# Designing a nanobody against a bacterial DUF1844 domain-containing protein

Target, a bacterial DUF1844 domain-containing protein, possibly a single domain of it: MEEKLEDKELFKIMFMQLIYTLQNAAVMQLGKVMNPMTNKIEKNLEQAKGTIEMLRMLKAKTAGNLEKQEQEMLDQVVLMLQLNYADEVARDKKNAELKPEVKKEEEKK

Starting nanobody, numbered sequentially rather than by an antibody scheme: QVQLQESGGGLVQAGGSLRLSCAASGNTSSIDSVGWYRQAPGKEREFVAAITWSGITKYADSVKGRFTISRDNAKNTVYLQMNSLKPEDTAVYYCASGLQGYWGQGTQVTVSS

Modelled complex:
């Protein structure tokens, strides 16, 4: 039936749009672009990690059921987000080391 | 509003070396990471290597030990040093922003035996 062939192509486009939407959310949460609704950088690495984990979940649950183009996009998106997450964590650690707070006493317990 | 331009491709004999460049222009403040990909005739495009702004790198297994990715942030340029080239490395090589989906036009690399 022609509708089934159109559904396969439509669903491929919709799947890739879903991945793109999650990627854009993660990119915003990594602080790489402004939130277009607020015009502010709204970095939140915990939310970024959660979005990346959703993409990893999709990769696991769709394993063996994606066309090559879908699989390549999802693999690339997960890889690049994970690398940039690690980069932002490292960047935050360096920034904290460059602006240490002076404290009169240390908590040892 | 970002343009990526590859250069440095060409014809080289097996065992030789080439260095590809990916120069970014336009609103480059939005480019934090860059990936290299390649597509051989009749094959799907495949990941080759990526580098983040801070220098974290990743390589495809097929190029580890032979290819090195690096970047010069002051020049907004990413490099792919390709050593010990094989005929199987023949492809059009593309650079792309890792998170924003900007792609270059591609540069041809041909490795003859």

Every structure and outcome here is a computed view of the interface, not a laboratory measurement.

## 1. Positions 53 and 99

Problem: What happens when the binder takes two swaps, tryptophan 53 to arginine in CDR2 and leucine 99 to phenylalanine in CDR3?

Solution: The mutant comes out ahead in the prediction and becomes the parent, the design on which new swaps are made. Leu99 lay against target Val27, Lys32, Met80, Leu81 and Asn84. Phe99 keeps all but Lys32 and adds target Gln23, including a backbone hydrogen bond. Trp53 only grazed target Asp87 and Arg91, and Arg53 has no steady partner. The ring may fill this largely nonpolar patch better, though neither swap is tested alone.

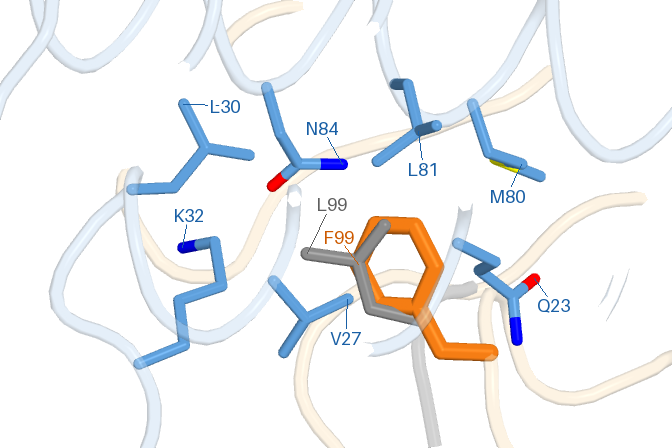
Leucine 99 to phenylalanine, with the old side chain gray, the new one orange, and target residues including Gln23, Val27 and Met80 blue. Here and below, any dashes link polar atoms that lie close in one sampled model; the description keeps to bonds found in a majority of the models.

## 2. Position 32

Problem: How does aspartate 32 to tyrosine, in CDR1, fare?

Solution: Computed binding drops sharply, so the parent stays. Binder Asp32 formed a salt bridge with target Lys32. Tyrosine still touches that lysine and hydrogen-bonds to its backbone, but a bulky neutral ring seems a poor substitute for a compact charge. The salt bridge from binder Arg45 to target Glu72 also goes.

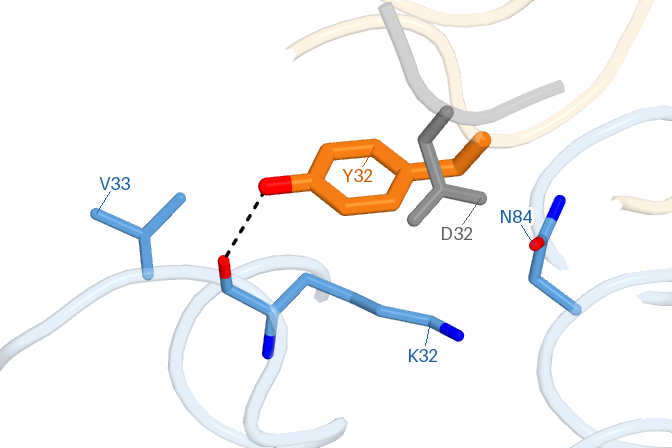
Aspartate 32 to tyrosine, with target Lys32, Val33 and Asn84.

## 3. Positions 50 and 54

Problem: What follows from alanine 50 to valine with serine 54 to threonine, both in CDR2?

Solution: The calculation strongly disfavors the pair. Val50 adds target Leu83 to alanine's contact with Met80, while Thr54 keeps serine's hydrogen bond to target Asp87, adds a backbone one and reaches Arg91. Elsewhere, binder Arg45 loses its salt bridge, Phe99 loses its backbone hydrogen bond, and Arg53 nears the like charge of target Arg91. These costs may outweigh the gains, but neither swap can be singled out.

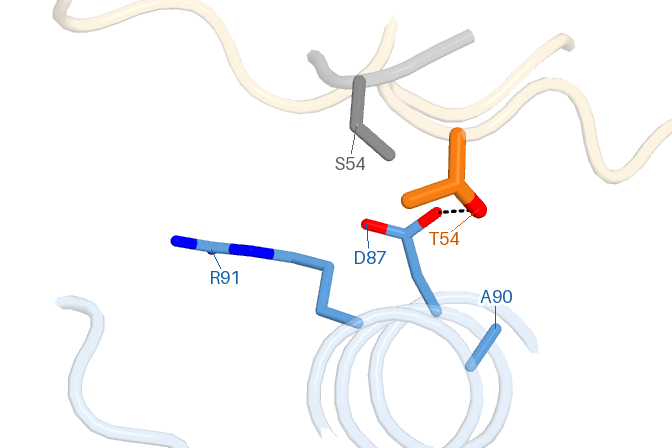
Serine 54 to threonine, with target Asp87, Ala90 and Arg91.

## 4. Position 54

Problem: What about serine 54 to arginine, in CDR2?

Solution: Computed binding goes up, and this mutant is the new parent. Serine offered a hydrogen bond to target Asp87, whereas arginine forms salt bridges with both Asp87 and Glu88. It also lies against target Arg91, but reaching the acidic pair apparently outweighs that repulsion.

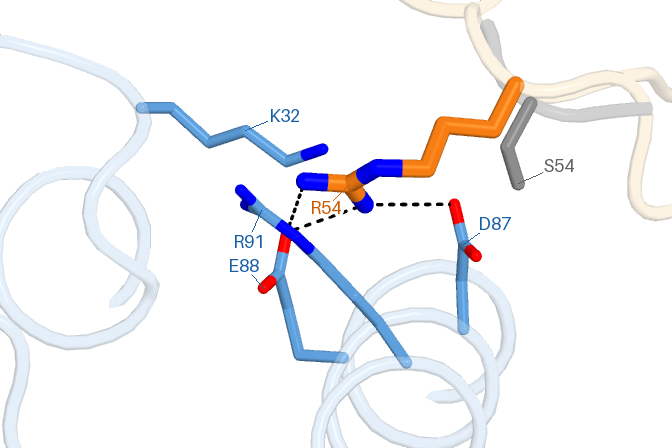
Serine 54 to arginine, with target Lys32, Asp87, Glu88 and Arg91.

## 5. Position 56

Problem: How does the design respond to isoleucine 56 to arginine, also in CDR2?

Solution: The calculation favors the swap, and it joins the parent. Ile56 touched target Asp87, while Arg56 lies along Leu83, Ala86 and Asp87 on the target helix. Binder Glu44 also gains contact with target Lys68. Arg56 makes no salt bridge, so the benefit may come from its long side chain covering more of the helix.

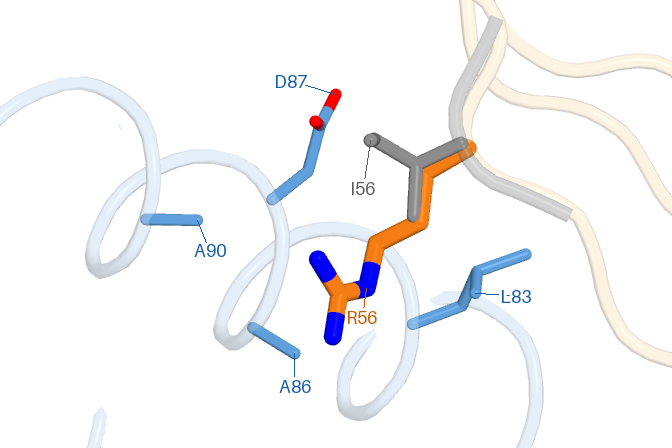
Isoleucine 56 to arginine, with target Leu83, Ala86, Asp87 and Ala90.

## 6. Position 99

Problem: What does phenylalanine 99 to isoleucine do in CDR3?

Solution: This mutant falls behind the parent in the prediction. Isoleucine keeps target Val27 and Lys32 but gives up Gln23, Met80, Leu81 and Asn84, along with the backbone hydrogen bond. Being hydrophobic seems insufficient without the reach to span the patch.

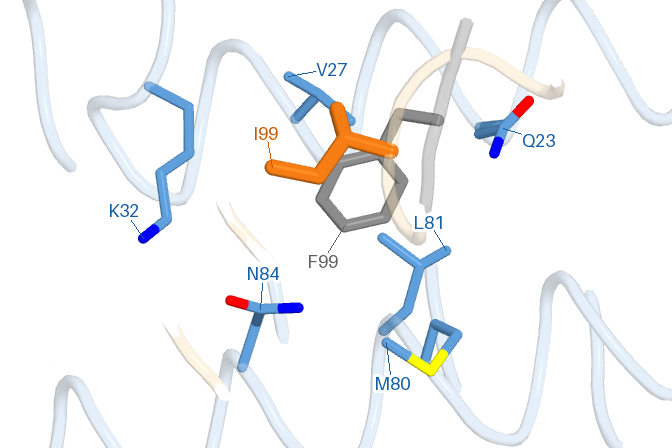
Phenylalanine 99 to isoleucine, with target residues including Val27, Lys32 and Met80.

## 7. Positions 33 and 99

Problem: Suppose serine 33 to glycine in CDR1 accompanies phenylalanine 99 to serine in CDR3. What then?

Solution: The combination is computed to be highly unfavorable. Gly33 loses serine's hydrogen bond to target Asn84 and only brushes Met80, while Ser99 holds none of the ring's contacts. Binder Asp32 and Arg54 each lose a salt bridge, although Arg56 gains one. Trimming both side chains probably loosens the interface, with the share of each unknown.

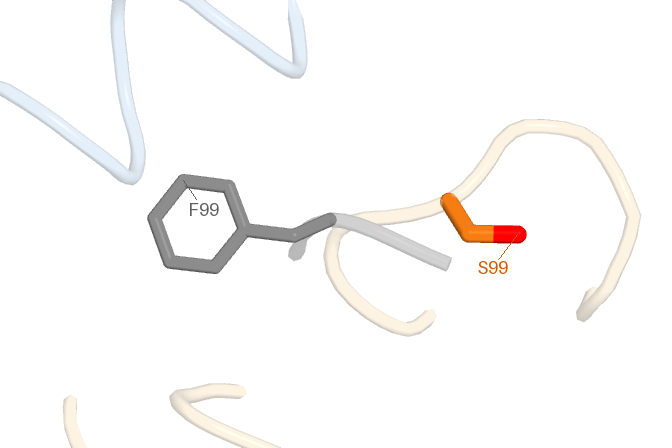
Phenylalanine 99 to serine, with the parent overlaid on the mutant's pose.

## 8. Position 51

Problem: Where does isoleucine 51 to leucine, in CDR2, leave the design?

Solution: It comes out behind in the prediction. Ile51 only skimmed target Leu83, and leucine makes no lasting contact with the target. The contacts do not explain this result.

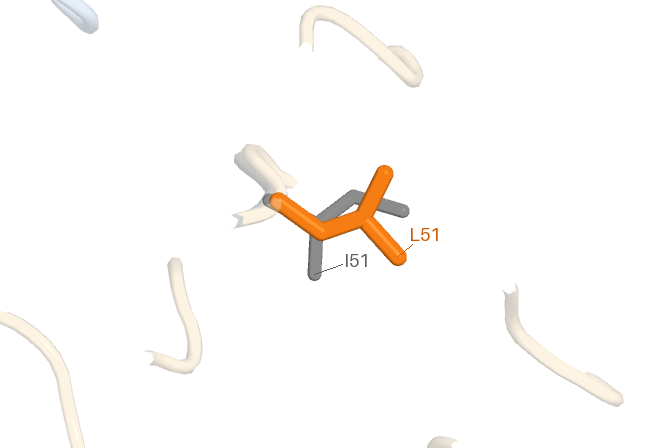
Isoleucine 51 to leucine, with no target residue near enough to draw.

## 9. Position 99

Problem: How does phenylalanine 99 to histidine, in CDR3, compare with the parent?

Solution: Computed binding falls steeply. Histidine still meets target Gln23 and Val27 but loses Lys32, Met80, Leu81, Asn84 and the backbone hydrogen bond. A smaller, more polar ring is probably a poor match for the target's greasy methionine and leucine.

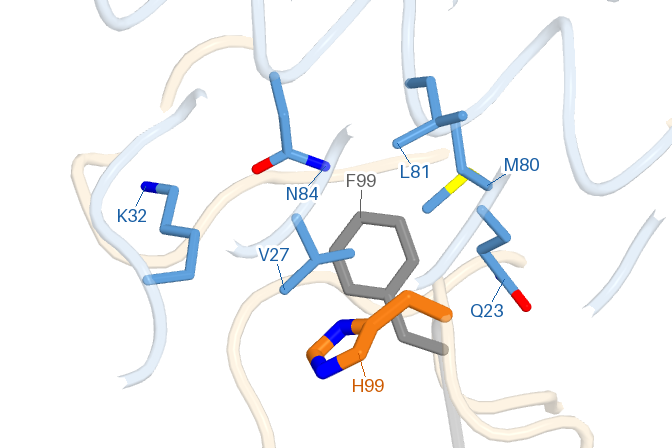
Phenylalanine 99 to histidine, with target residues including Gln23, Val27 and Leu81.

## 10. Positions 35 and 52

Problem: What comes of glycine 35 to leucine in CDR1 plus threonine 52 to aspartate in CDR2?

Solution: The mutant lands far behind in the prediction, in a different pose. Gly35 sat lightly by target Met80, and Thr52 touched Leu83, Asn84 and Asp87, hydrogen-bonding to the last. Now Leu35 meets target Ile13 and Gln17, and Asp52 meets Leu5. Added bulk at 35, an acid facing target Asp87, or both may disrupt the original fit.

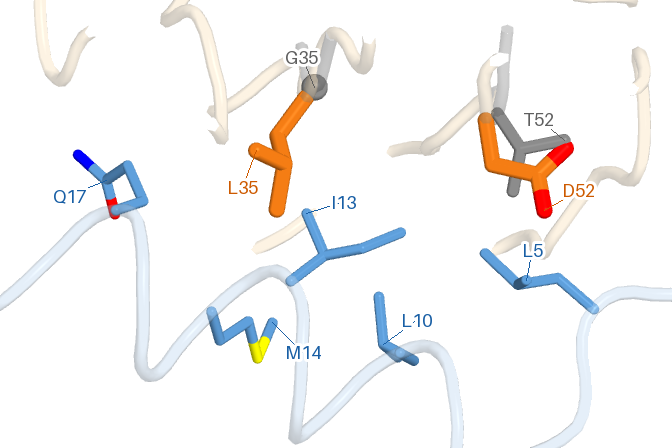
Glycine 35 to leucine and threonine 52 to aspartate, with the parent overlaid on the mutant's pose and target residues including Leu5, Ile13 and Gln17.

## 11. Position 98

Problem: What is the effect of glycine 98 to tyrosine, in CDR3?

Solution: The calculation disfavors it heavily. Glycine made only glancing contact with target Gln23 and Met80. Tyrosine rests on Met80, but its binder neighbor Phe99 loses both its packing and its backbone hydrogen bond with target Gln23. The added ring may push the loop out of position.

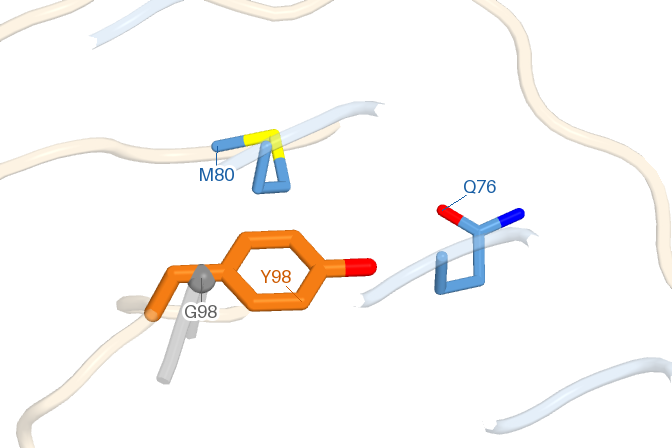
Glycine 98 to tyrosine, with target Gln76 and Met80.

## 12. Position 32

Problem: Which way does aspartate 32 to serine, in CDR1, move the design?

Solution: Computed binding goes down. Serine cannot form the salt bridge and only grazes target Lys32 and Asn84. Binder Phe99 loses touch with that lysine too, suggesting that the aspartate helps hold it beside the ring.

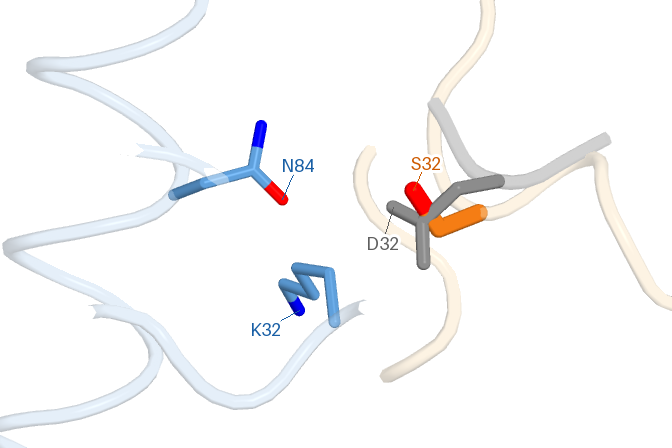
Aspartate 32 to serine, with target Lys32 and Asn84.

## 13. Position 98

Problem: And glycine 98 to asparagine, in CDR3?

Solution: The swap is computed to be unfavorable. Asparagine settles against target Met80, which glycine only brushed, so the contacts show no clear cause. Since tyrosine also trails here, the loop may need glycine's small size or backbone freedom.

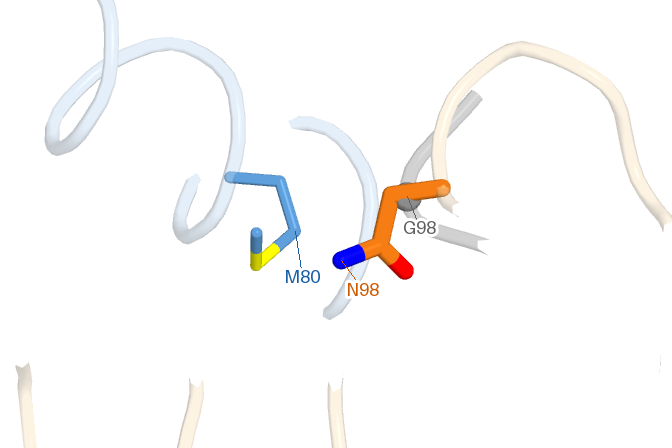
Glycine 98 to asparagine, with target Met80.

## 14. Position 51

Problem: What should we expect from isoleucine 51 to tyrosine, in CDR2?

Solution: The prediction puts it far behind the parent. Isoleucine's faint contact with target Leu83 gives way to no steady contact, and binder Thr52 loses touch with target Asn84. With leucine also disfavored, Ile51 may act by supporting the shape of CDR2.

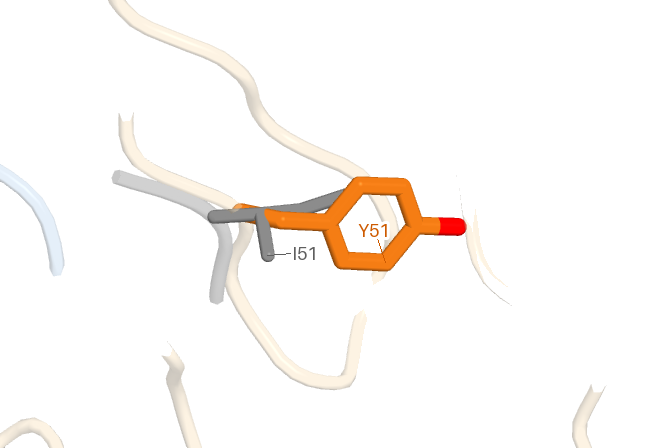
Isoleucine 51 to tyrosine, with no target residue within drawing range.

## 15. Position 32

Problem: How does aspartate 32 to glutamate, in CDR1, turn out?

Solution: It is disfavored by the calculation. Glutamate keeps both the packing and the salt bridge with target Lys32, so the contacts leave the loss unexplained. Perhaps the longer, more flexible side chain costs more to hold in place.

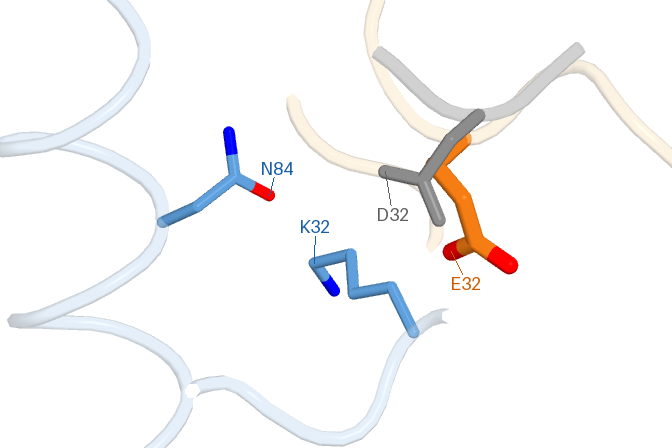
Aspartate 32 to glutamate, with target Lys32 and Asn84.

## 16. Position 99

Problem: What results from phenylalanine 99 to valine, in CDR3?

Solution: Computed binding declines. Of the ring's target partners, valine retains only Val27. Binder Ser97 gains a backbone hydrogen bond to target Gln76, while binder Glu44 leaves target Lys68. Like isoleucine, valine appears too short for the patch.

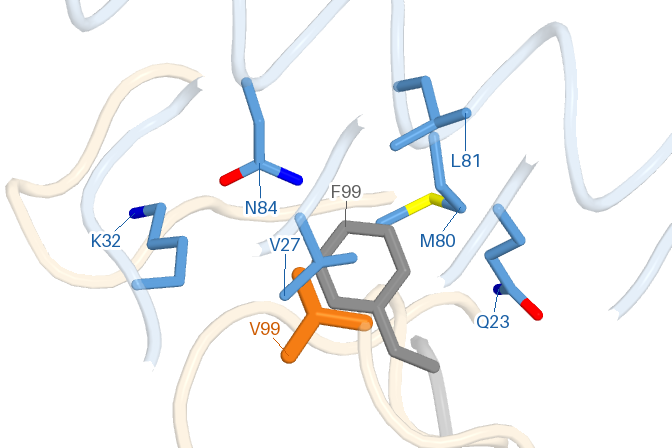
Phenylalanine 99 to valine, with target residues including Val27, Met80 and Leu81.

## 17. Position 33

Problem: What does the calculation make of serine 33 to valine, in CDR1?

Solution: It strongly disfavors the swap. Valine trades the hydrogen bond to target Asn84 for packing against Met80 and Asn84. Binder Tyr37 gains target Met80, but binder Ala50, Thr52 and Phe99 lose their packing against Met80, Asn84 and Gln23, respectively. The hydroxyl probably matters, and the branched replacement may crowd its neighbors.

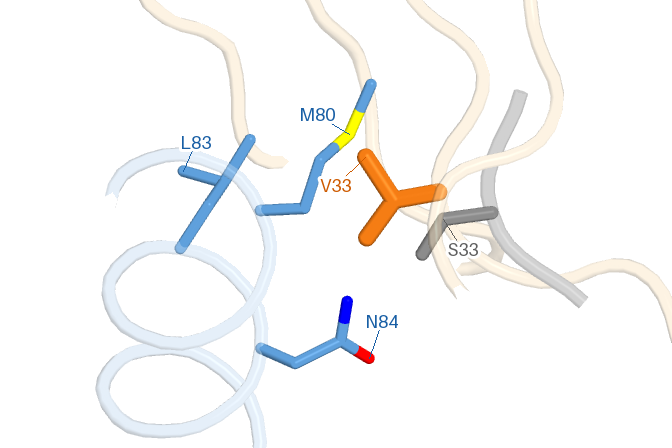
Serine 33 to valine, with target Met80, Leu83 and Asn84.

## 18. Positions 52 and 99

Problem: What if threonine 52 to lysine in CDR2 is paired with phenylalanine 99 to glutamate in CDR3?

Solution: The pair is computed to be very unfavorable. The binder cannot be placed reliably, so there are no new contacts to read. Thr52 had hydrogen-bonded to target Asp87, and Phe99 had covered the nonpolar patch. Burying a charge at either site could be costly, but the two effects cannot be separated.

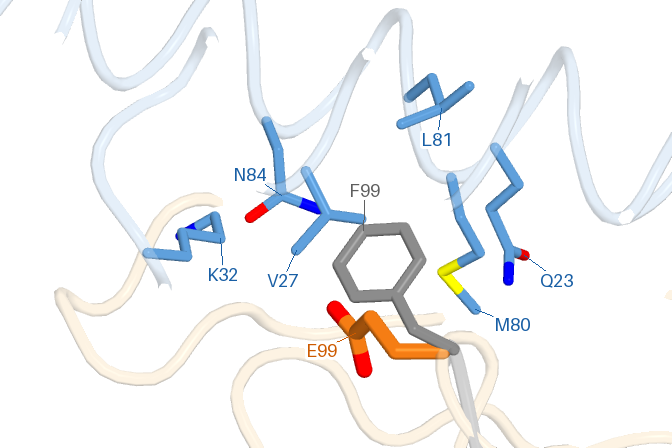
Phenylalanine 99 to glutamate, overlaid on the parent's pose, with target residues including Val27, Met80 and Leu81.

## 19. Position 50

Problem: How does alanine 50 to leucine, in CDR2, fare?

Solution: The mutant comes out behind in the prediction, and the parent stays. Alanine touched only target Met80, whereas leucine also reaches Leu79 and Leu83. Those added contacts do not explain a loss, but crowding would fit both this result and the earlier mutant carrying Val50.

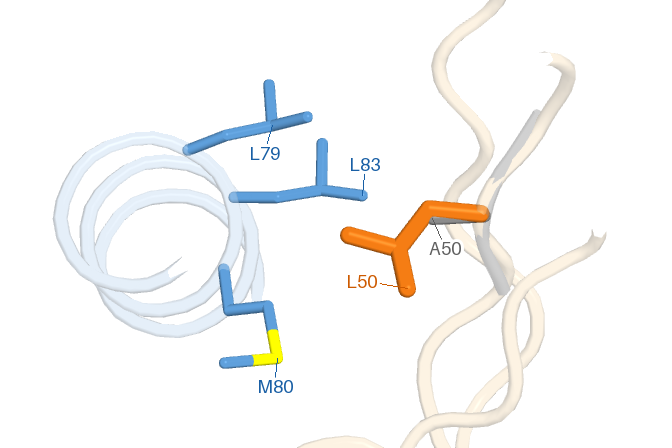
Alanine 50 to leucine, with target Leu79, Met80 and Leu83.

## The resulting design and what the target wants

The best design overall is mutant 5: QVQLQESGGGLVQAGGSLRLSCAASGNTSSIDSVGWYRQAPGKEREFVAAITRRGRTKYADSVKGRFTISRDNAKNTVYLQMNSLKPEDTAVYYCASGFQGYWGQGTQVTVSS

It carries tryptophan 53 to arginine, serine 54 to arginine, isoleucine 56 to arginine and leucine 99 to phenylalanine. It comes out far ahead of the starting nanobody in the prediction, with a confidently modelled interface.

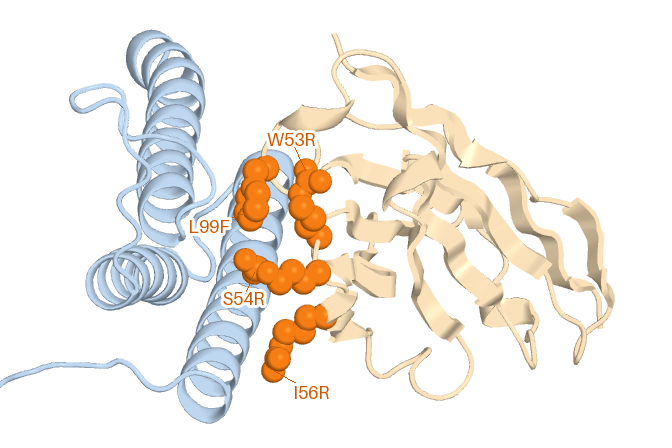
The whole final complex, with the target pale blue, the binder pale orange and the side chains that differ from the start as orange spheres.

The predictions favor a large nonpolar ring, phenylalanine, at binder position 99, spanning target Gln23, Val27, Met80 and Leu81. In CDR2 they favor arginine at 54 to pair with target Asp87 and Glu88, and arginine at 56 to lie along the helix. Short polar binder residues complete the fit: Asp32 faces target Lys32, Ser33 faces Asn84, and Thr52 faces Asp87, although Thr52 is never swapped alone. The contribution of binder Arg53 remains unknown.

The predictions disfavor smaller or polar residues at binder position 99, extra bulk at 33, 50 and 98, and even conservative replacements for Asp32 or Ile51. They favor keeping the small residues at the interface small, and adding reach and positive charge where CDR2 meets the target's acidic pair.